Interviewer: The target is an EthD domain-containing protein from Sphingomonadaceae: MIRMLFCLHRLPSLSLEEFQTYWLETHAPLVARHAPTIGLALYRQHHRLDDPVLGGLLKGRLADQPFDGVAELGWNSEADLLGSGHDPARRTANRELFEDEQRFIDLPRSPIFFARSHTIVGG

The starting binder is an antibody Fv: VH: QVELVQSGAEVKKPGESLKISCKGSGYTFTVYPIGWVRQAPGKGLEWMGIIIPIVDIIRYSPSFQGQVTISADKSISTAYLQWSSLKASDTAMYYCATPDYSDTYFEYWGQGTLVTVSS VL: DIALTQPASVSGSPGQSITISCTGTSSDVGNLDFLSWYQQHPGKAPKLMIYDVSRRPSGVSNRFSGSKSGNTASLTISGLQAEDEADYYCSSYVRKDSSYVFGGGTKLTVL

Predicted complex (target, then binder):
Amino acid sequence: MIRMLFCLHRLPSLSLEEFQTYWLETHAPLVARHAPTIGLALYRQHHRLDDPVLGGLLKGRLADQPFDGVAELGWNSEADLLGSGHDPARRTANRELFEDEQRFIDLPRSPIFFARSHTIVGG
Amino acid sequence: QVELVQSGAEVKKPGESLKISCKGSGYTFTVYPIGWVRQAPGKGLEWMGIIIPIVDIIRYSPSFQGQVTISADKSISTAYLQWSSLKASDTAMYYCATPDYSDTYFEYWGQGTLVTVSS
Amino acid sequence: DIALTQPASVSGSPGQSITISCTGTSSDVGNLDFLSWYQQHPGKAPKLMIYDVSRRPSGVSNRFSGSKSGNTASLTISGLQAEDEADYYCSSYVRKDSSYVFGGGTKLTVL
Repeated sequence: MIRMLFCLHRLPSLSLEEFQTYWLETHAPLVARHAPTIGLALYRQHHRLDDPVLGGLLKGRLADQPFDGVAELGWNSEADLLGSGHDPARRTANRELFEDEQRFIDLPRSPIFFARSHTIVGG
Repeated sequence: QVELVQSGAEVKKPGESLKISCKGSGYTFTVYPIGWVRQAPGKGLEWMGIIIPIVDIIRYSPSFQGQVTISADKSISTAYLQWSSLKASDTAMYYCATPDYSDTYFEYWGQGTLVTVSS
Repeated sequence: DIALTQPASVSGSPGQSITISCTGTSSDVGNLDFLSWYQQHPGKAPKLMIYDVSRRPSGVSNRFSGSKSGNTASLTISGLQAEDEADYYCSSYVRKDSSYVFGGGTKLTVL
């Protein structure tokens, strides 16, 4: 499975709670609606915990600016990710997702990359 | 074609319980929120709350928090609005509604369920 | 608290243009970025006319247009027709708490 990790910073105008609420309650259903059209097999949202006790455990490892969350997307194959070359429905779905991302994500500050996962413990 | 079909009109007495329904068809029910909107006779539209089935989240308007229960049965594509004890002031038309694309508006509306609560 | 204020009524003659205003409490509604308009005929469910301030759903006449300036959104109906006589509601999604608010409604009379 090919993963895509989208490491998110929120828009400066939003609190962490406002960002997390929009992400889970508004954006997540939109992704789920488009999942068949874009060939998406997995979608997870990793919401940053803003807990001083947990934050203290990471002292000495964290940079000054942790991400607010990470979106994890997965496709079963490169063919599912790329789709057929001429697909207006896929283009529309991707445009709608991008438009919604602009409503809560600081896109220039939010790195995104493809990955392969290896489970070493767990499962 | 997206369709929301609500349960029929109800005539009730104060203190009785009631559960009205909104069945969705023509789309994947679980990935769209369902909102509930009240309209008292001769009055405007009031948002009561929303359920988001895919993430199991329910939000209520502050005016309706604790006054009603919103729920859904994903297996039959049906949302519910429920009172444990009706008041005369609950007399109204009740609509369910869902978006098409963005969750910031409601494109599809049920036909409405008229609830009459009289002594 | 968050509120949207509309005039109680507006009127116009067939063929004219009319404008219905919707004014929000300051920044609480995100400067009305998520403003929508609904038309309701007597005994009918509301119908979405405008979303995201100025976008029209498929099947809505281009005689209906939306705009905003500051904390005031406007619905403009050009070429007014008898069938436009209805109640009109503005509504806003409130990102801060994932809620919605409706204006009090405006009755449009076509003279």

Where do they meet?

Designer: On a mostly helical patch. Numbering runs sequentially along each chain. The heavy loops surround target E25 and R33, while the light loops reach target Y22 and R103. All structures here are computed, and outcomes reflect predicted interface quality rather than measured affinity.

Interviewer: The starting design is our template. What does heavy D103L do in the first round?

Designer: Predicted binding is much weaker. This CDR-H3 aspartate rests against target T26 and forms a salt bridge with target R33. Leucine gives no reliable pose, plausibly because the arginine loses its charge partner.

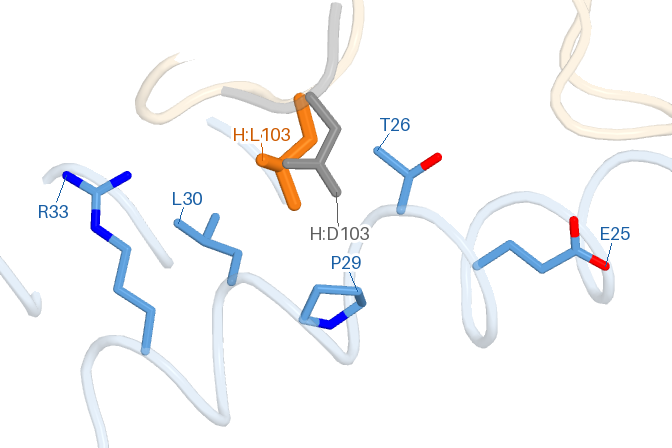
Heavy D103L near target T26 and R33, with the old side chain gray, the new one orange and target residues blue. These views use one predicted model apiece and draw its polar contacts as dashes; the text goes by what most predictions agree on, which may be fewer bonds.

Interviewer: What about heavy I57S?

Designer: It is predicted to bind far worse. The CDR-H2 isoleucine lies against target L24 and E25. Small, polar serine probably cannot replace that nonpolar surface, and the antibody's placement becomes uncertain.

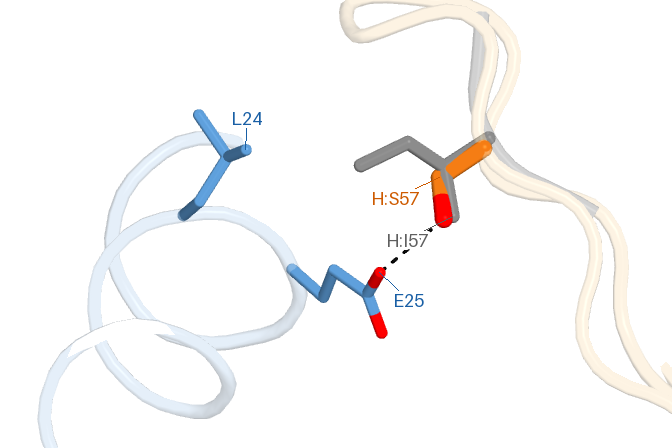
Heavy I57S beside target L24 and E25.

Interviewer: And heavy I57V/D100P/Y101F with light R55L?

Designer: Together they are predicted to destabilize the complex greatly. Heavy Y101 hydrogen-bonds to target E99, and light R55 forms a salt bridge with it; neither replacement can do so. With four mutations and no dependable pose, the blame cannot be divided.

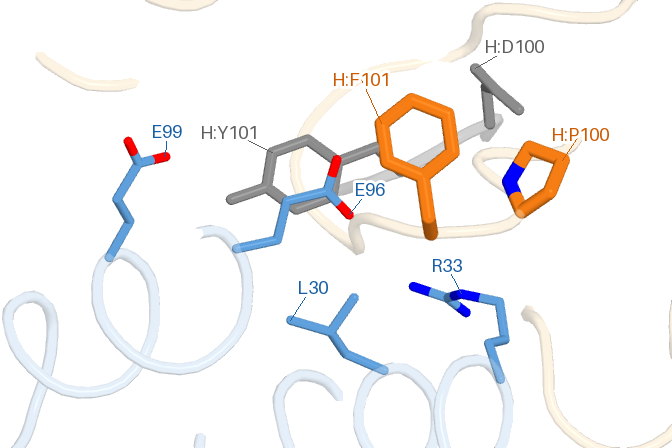
Heavy Y101F and D100P, laid onto the template's pose, near target R33, E96 and E99.

Interviewer: How does heavy Y32Q fare?

Designer: Predicted binding is weaker. The CDR-H1 tyrosine lies against target R33, and aromatic rings suit arginine's flat, charged end. Glutamine lacks that surface, which may be why no clear pose emerges.

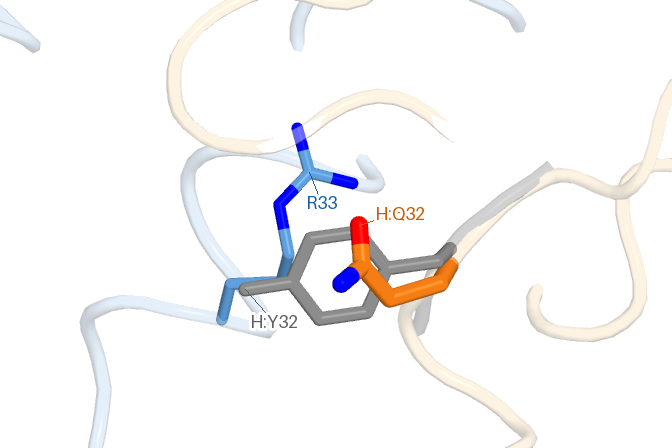
Heavy Y32Q beside target R33.

Interviewer: What happens with heavy R59L?

Designer: Much weaker binding is predicted. The arginine touches target E25 and pairs with its charge. Leucine cannot form that salt bridge, a likely reason the docking becomes uncertain.

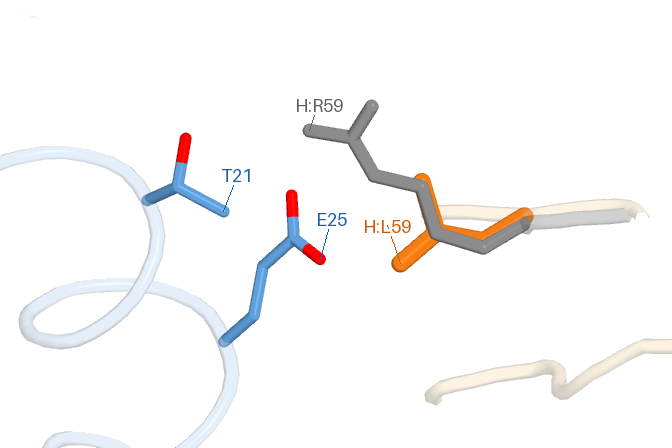
Heavy R59L, laid onto the template's pose, near target T21 and E25.

Interviewer: And heavy Y101V with light D52Y/R95V/K96N?

Designer: That set is predicted to bind far worse, with no trustworthy pose. It removes the side chains behind heavy Y101's hydrogen bond to target E99, light D52's salt bridge to target R103, and CDR-L3 contacts with target L14, E18 and Y22. Any of these could matter.

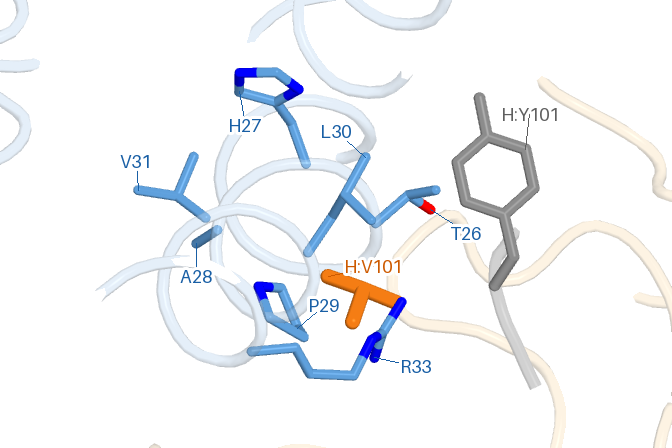
Heavy Y101V, laid onto the template's pose, near target P29, L30 and R33.

Interviewer: What does heavy Y32N do?

Designer: Predicted binding is far weaker, and the pose is unresolved. Like glutamine, asparagine puts an amide where a ring meets target R33, again suggesting that the broad aromatic surface matters.

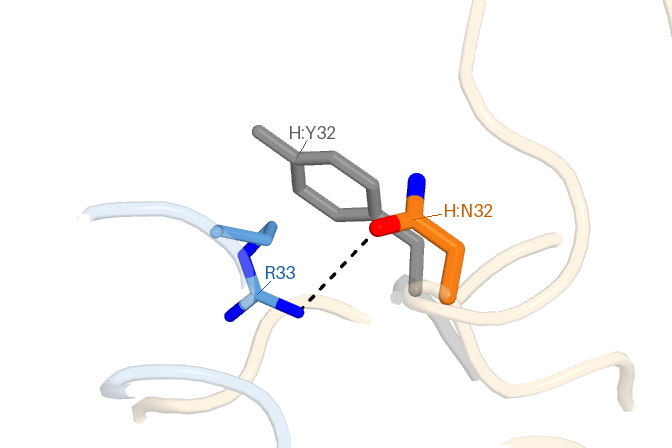
Heavy Y32N beside target R33.

Interviewer: What about heavy Y101A?

Designer: It is predicted to bind better and becomes the template. The tyrosine touches target E96, hydrogen-bonds to target E99 and bonds through its backbone to target R33. Alanine only grazes target L30 and E96. However, heavy P33 now meets target P29, and the backbone of heavy D100 bonds to target R33. Removing bulk may let neighbouring residues settle closer.

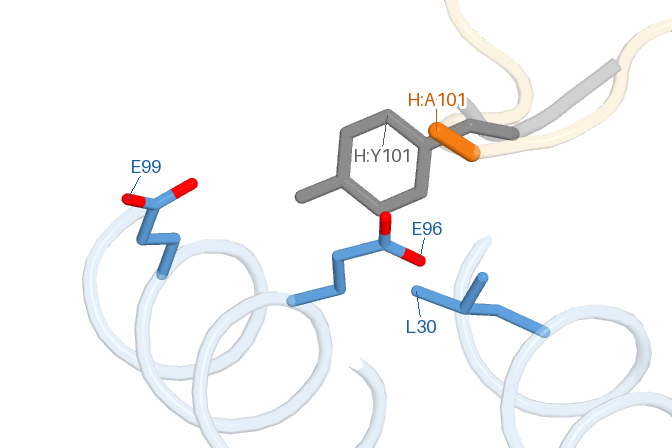
Heavy Y101A near target L30, E96 and E99.

Interviewer: And heavy D100Q on that template?

Designer: The prediction is much weaker binding, with no convincing pose. Glutamine could in principle keep the backbone bond to target R33, so that contact alone doesn't explain it. Aspartate's charge or its effect on loop shape may matter.

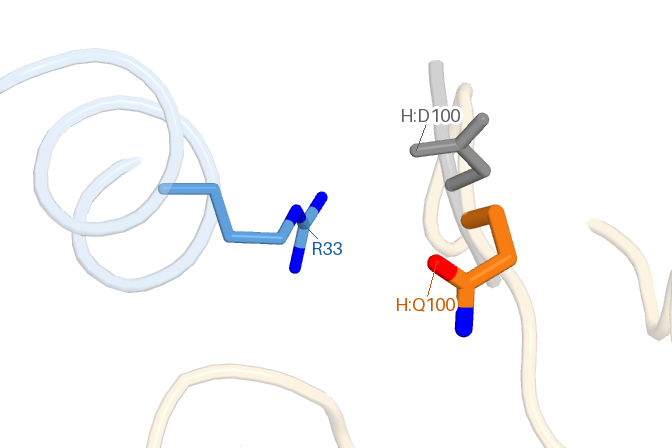
Heavy D100Q beside target R33.

Interviewer: How does light R95Y fare?

Designer: It is predicted to stabilize the complex, and joins heavy Y101A in the template. This CDR-L3 tyrosine keeps arginine's contacts with target L14 and Y22 and its hydrogen bond to the target R103 backbone. It also reaches target E18, which light K96 releases. A ring probably suits this partly nonpolar patch.

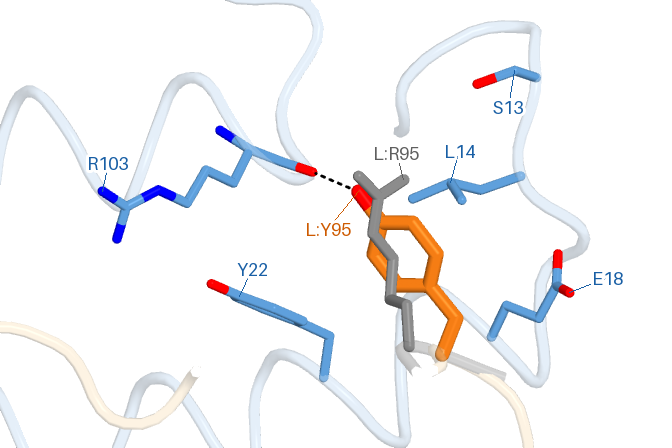
Light R95Y among target L14, E18, Y22 and R103.

Interviewer: What about heavy D100Y/A101Y/D103Q with light Y95M?

Designer: Predicted binding is weaker. Heavy Y100 keeps the backbone bond to target R33, and heavy Y101 regains its original contacts. But heavy Q103 trades the salt bridge with target R33 for a hydrogen bond to the target E25 backbone, while light M95 loses target E18 and R103. Those losses may outweigh the gains, though none is isolated.

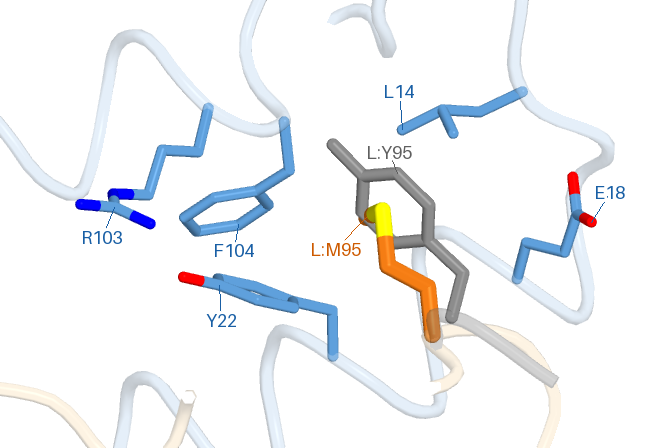
Light Y95M among target L14, E18, Y22 and R103.

Interviewer: And heavy D103P?

Designer: This mutation is predicted to destabilize the complex. Proline still touches target T26, but the salt bridge to target R33 disappears, which probably accounts for the cost.

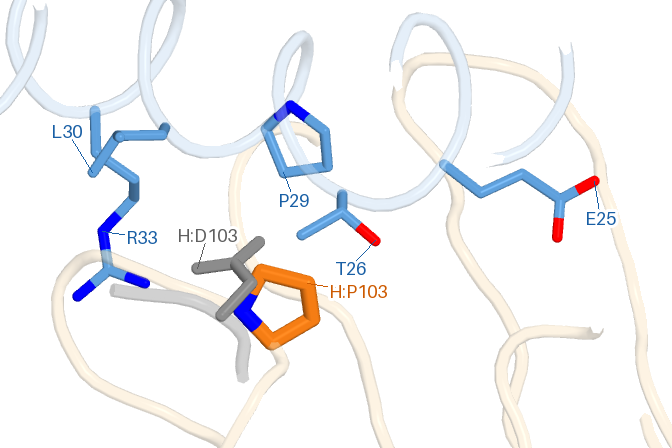
Heavy D103P near target T26, P29 and R33.

Interviewer: What does heavy T104I do?

Designer: Predicted binding is about the same, so the template stays. Isoleucine keeps threonine's contact with target Y22 and adds target R103. An extra contact need not bring a benefit.

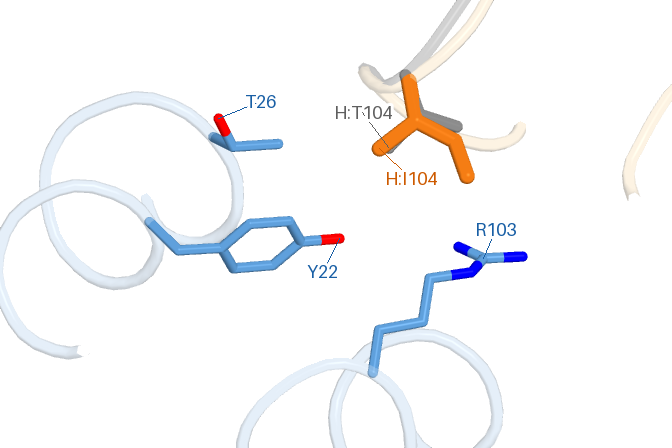
Heavy T104I near target Y22, T26 and R103.

Interviewer: How does heavy Y32N fare on the current template?

Designer: It is predicted to bind worse. This time a pose holds and asparagine still touches target R33, but presumably less effectively than the ring.

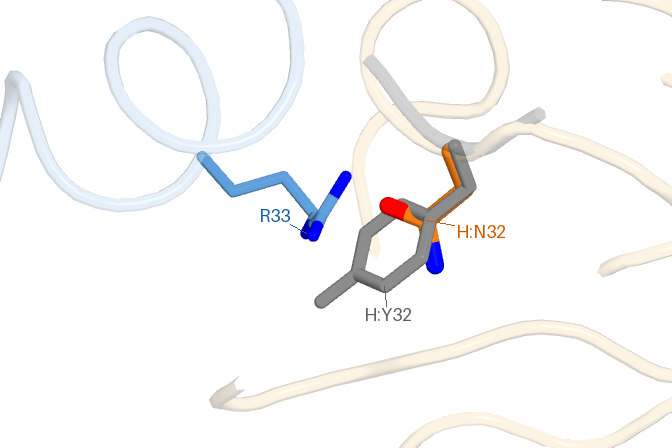
Heavy Y32N next to target R33.

Interviewer: And heavy I34V/A101Y with light Y95R/D97G?

Designer: Predicted binding is essentially unchanged, and the template stays. Heavy Y101 recovers its bonds to target R33 and E99, while light R95 lacks tyrosine's contact with target Y22. Heavy P33, D100 and T104 also lose contacts, and neither heavy V34 nor light G97 steadily touches the target. The contacts don't explain why reversing both earlier gains costs nothing evident here.

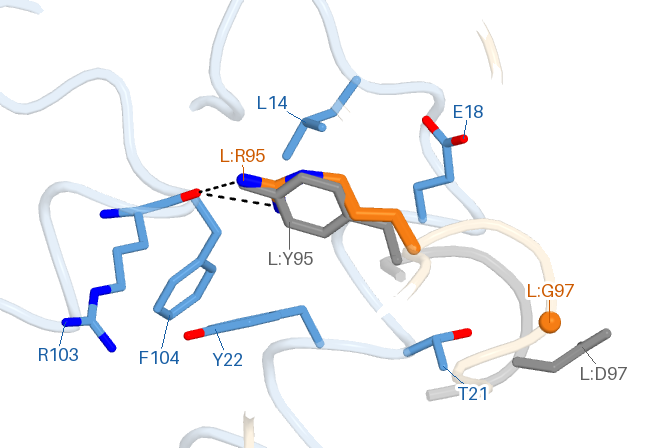
Light Y95R and D97G near target L14, E18, T21 and Y22.

Interviewer: What happens with light Y93F?

Designer: Predicted binding becomes far weaker. The CDR-L3 tyrosine sits against target Y22 and T26 and hydrogen-bonds to the latter. Phenylalanine, lacking only the hydroxyl, ends up at target T92 in a different pose, and heavy S102 loses its bond to target R103. That hydroxyl probably helps position the antibody.

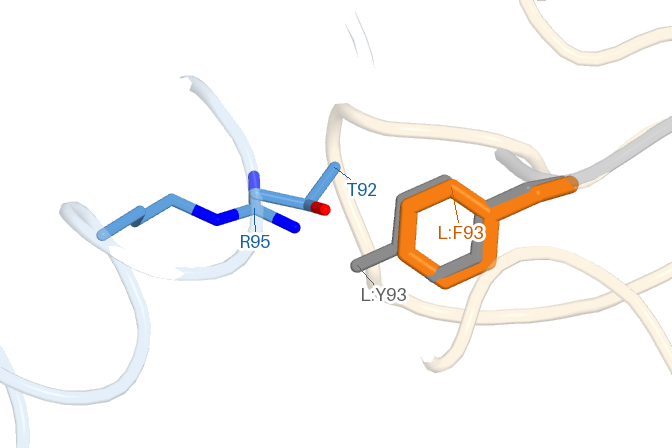
Light Y93F near target T92 and R95, with the old binder laid onto the new pose.

Interviewer: And heavy P33N/A101K/D103P with light D33N?

Designer: This combination is predicted to bind better and becomes the template. Heavy N33 exchanges proline's contact with target P29 for a hydrogen bond to the target E25 backbone. Heavy K101 touches target E96, as alanine does, but brings a complementary charge. Light 33 has no steady contact either way, and heavy I54, I57 and T104 each lose some packing.

Heavy P103 lies against target T26 and target D100 and gives up the salt bridge to target R33, but heavy D100 now supplies one. That handover may explain why proline is tolerated here though costly alone. No single mutation can take the credit.

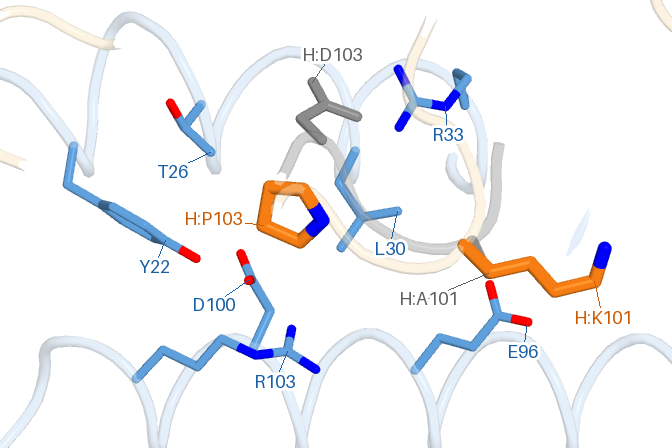
Heavy D103P and A101K near target T26, R33, E96 and D100.

Interviewer: Which design is best overall?

Designer: That one, with predicted binding far stronger than at the start. It carries heavy P33N/Y101K/D103P and light D33N/R95Y: VH: QVELVQSGAEVKKPGESLKISCKGSGYTFTVYNIGWVRQAPGKGLEWMGIIIPIVDIIRYSPSFQGQVTISADKSISTAYLQWSSLKASDTAMYYCATPDKSPTYFEYWGQGTLVTVSS VL: DIALTQPASVSGSPGQSITISCTGTSSDVGNLNFLSWYQQHPGKAPKLMIYDVSRRPSGVSNRFSGSKSGNTASLTISGLQAEDEADYYCSSYVYKDSSYVFGGGTKLTVL

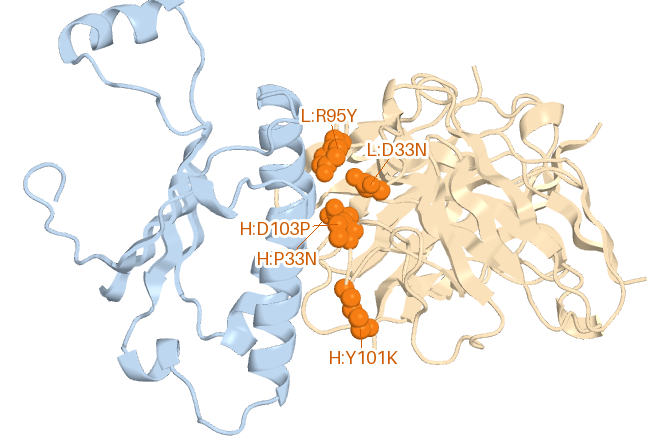
The final complex, with the target pale blue, the binder pale orange and side chains that differ from the start as orange spheres.

Interviewer: What does this target want from a binder?

Designer: The predictions favor partners for its charges: an aspartate at heavy 100 or 103 for target R33, and arginine at heavy 59 for target E25. Light D52 likewise pairs with target R103, though no round isolates it. They also favor a ring at heavy 32, a bulky nonpolar side chain at heavy 57, tyrosine's hydroxyl at light 93 for target T26, and tyrosine at light 95 against target L14, E18 and Y22. Heavy 101 accepts alanine or, in combination, lysine, and heavy 104 tolerates isoleucine.

They disfavor amides at heavy 32, serine at heavy 57, glutamine at heavy 100, losing the hydroxyl at light 93, and removing the salt bridge to target E25 or R33 without a replacement.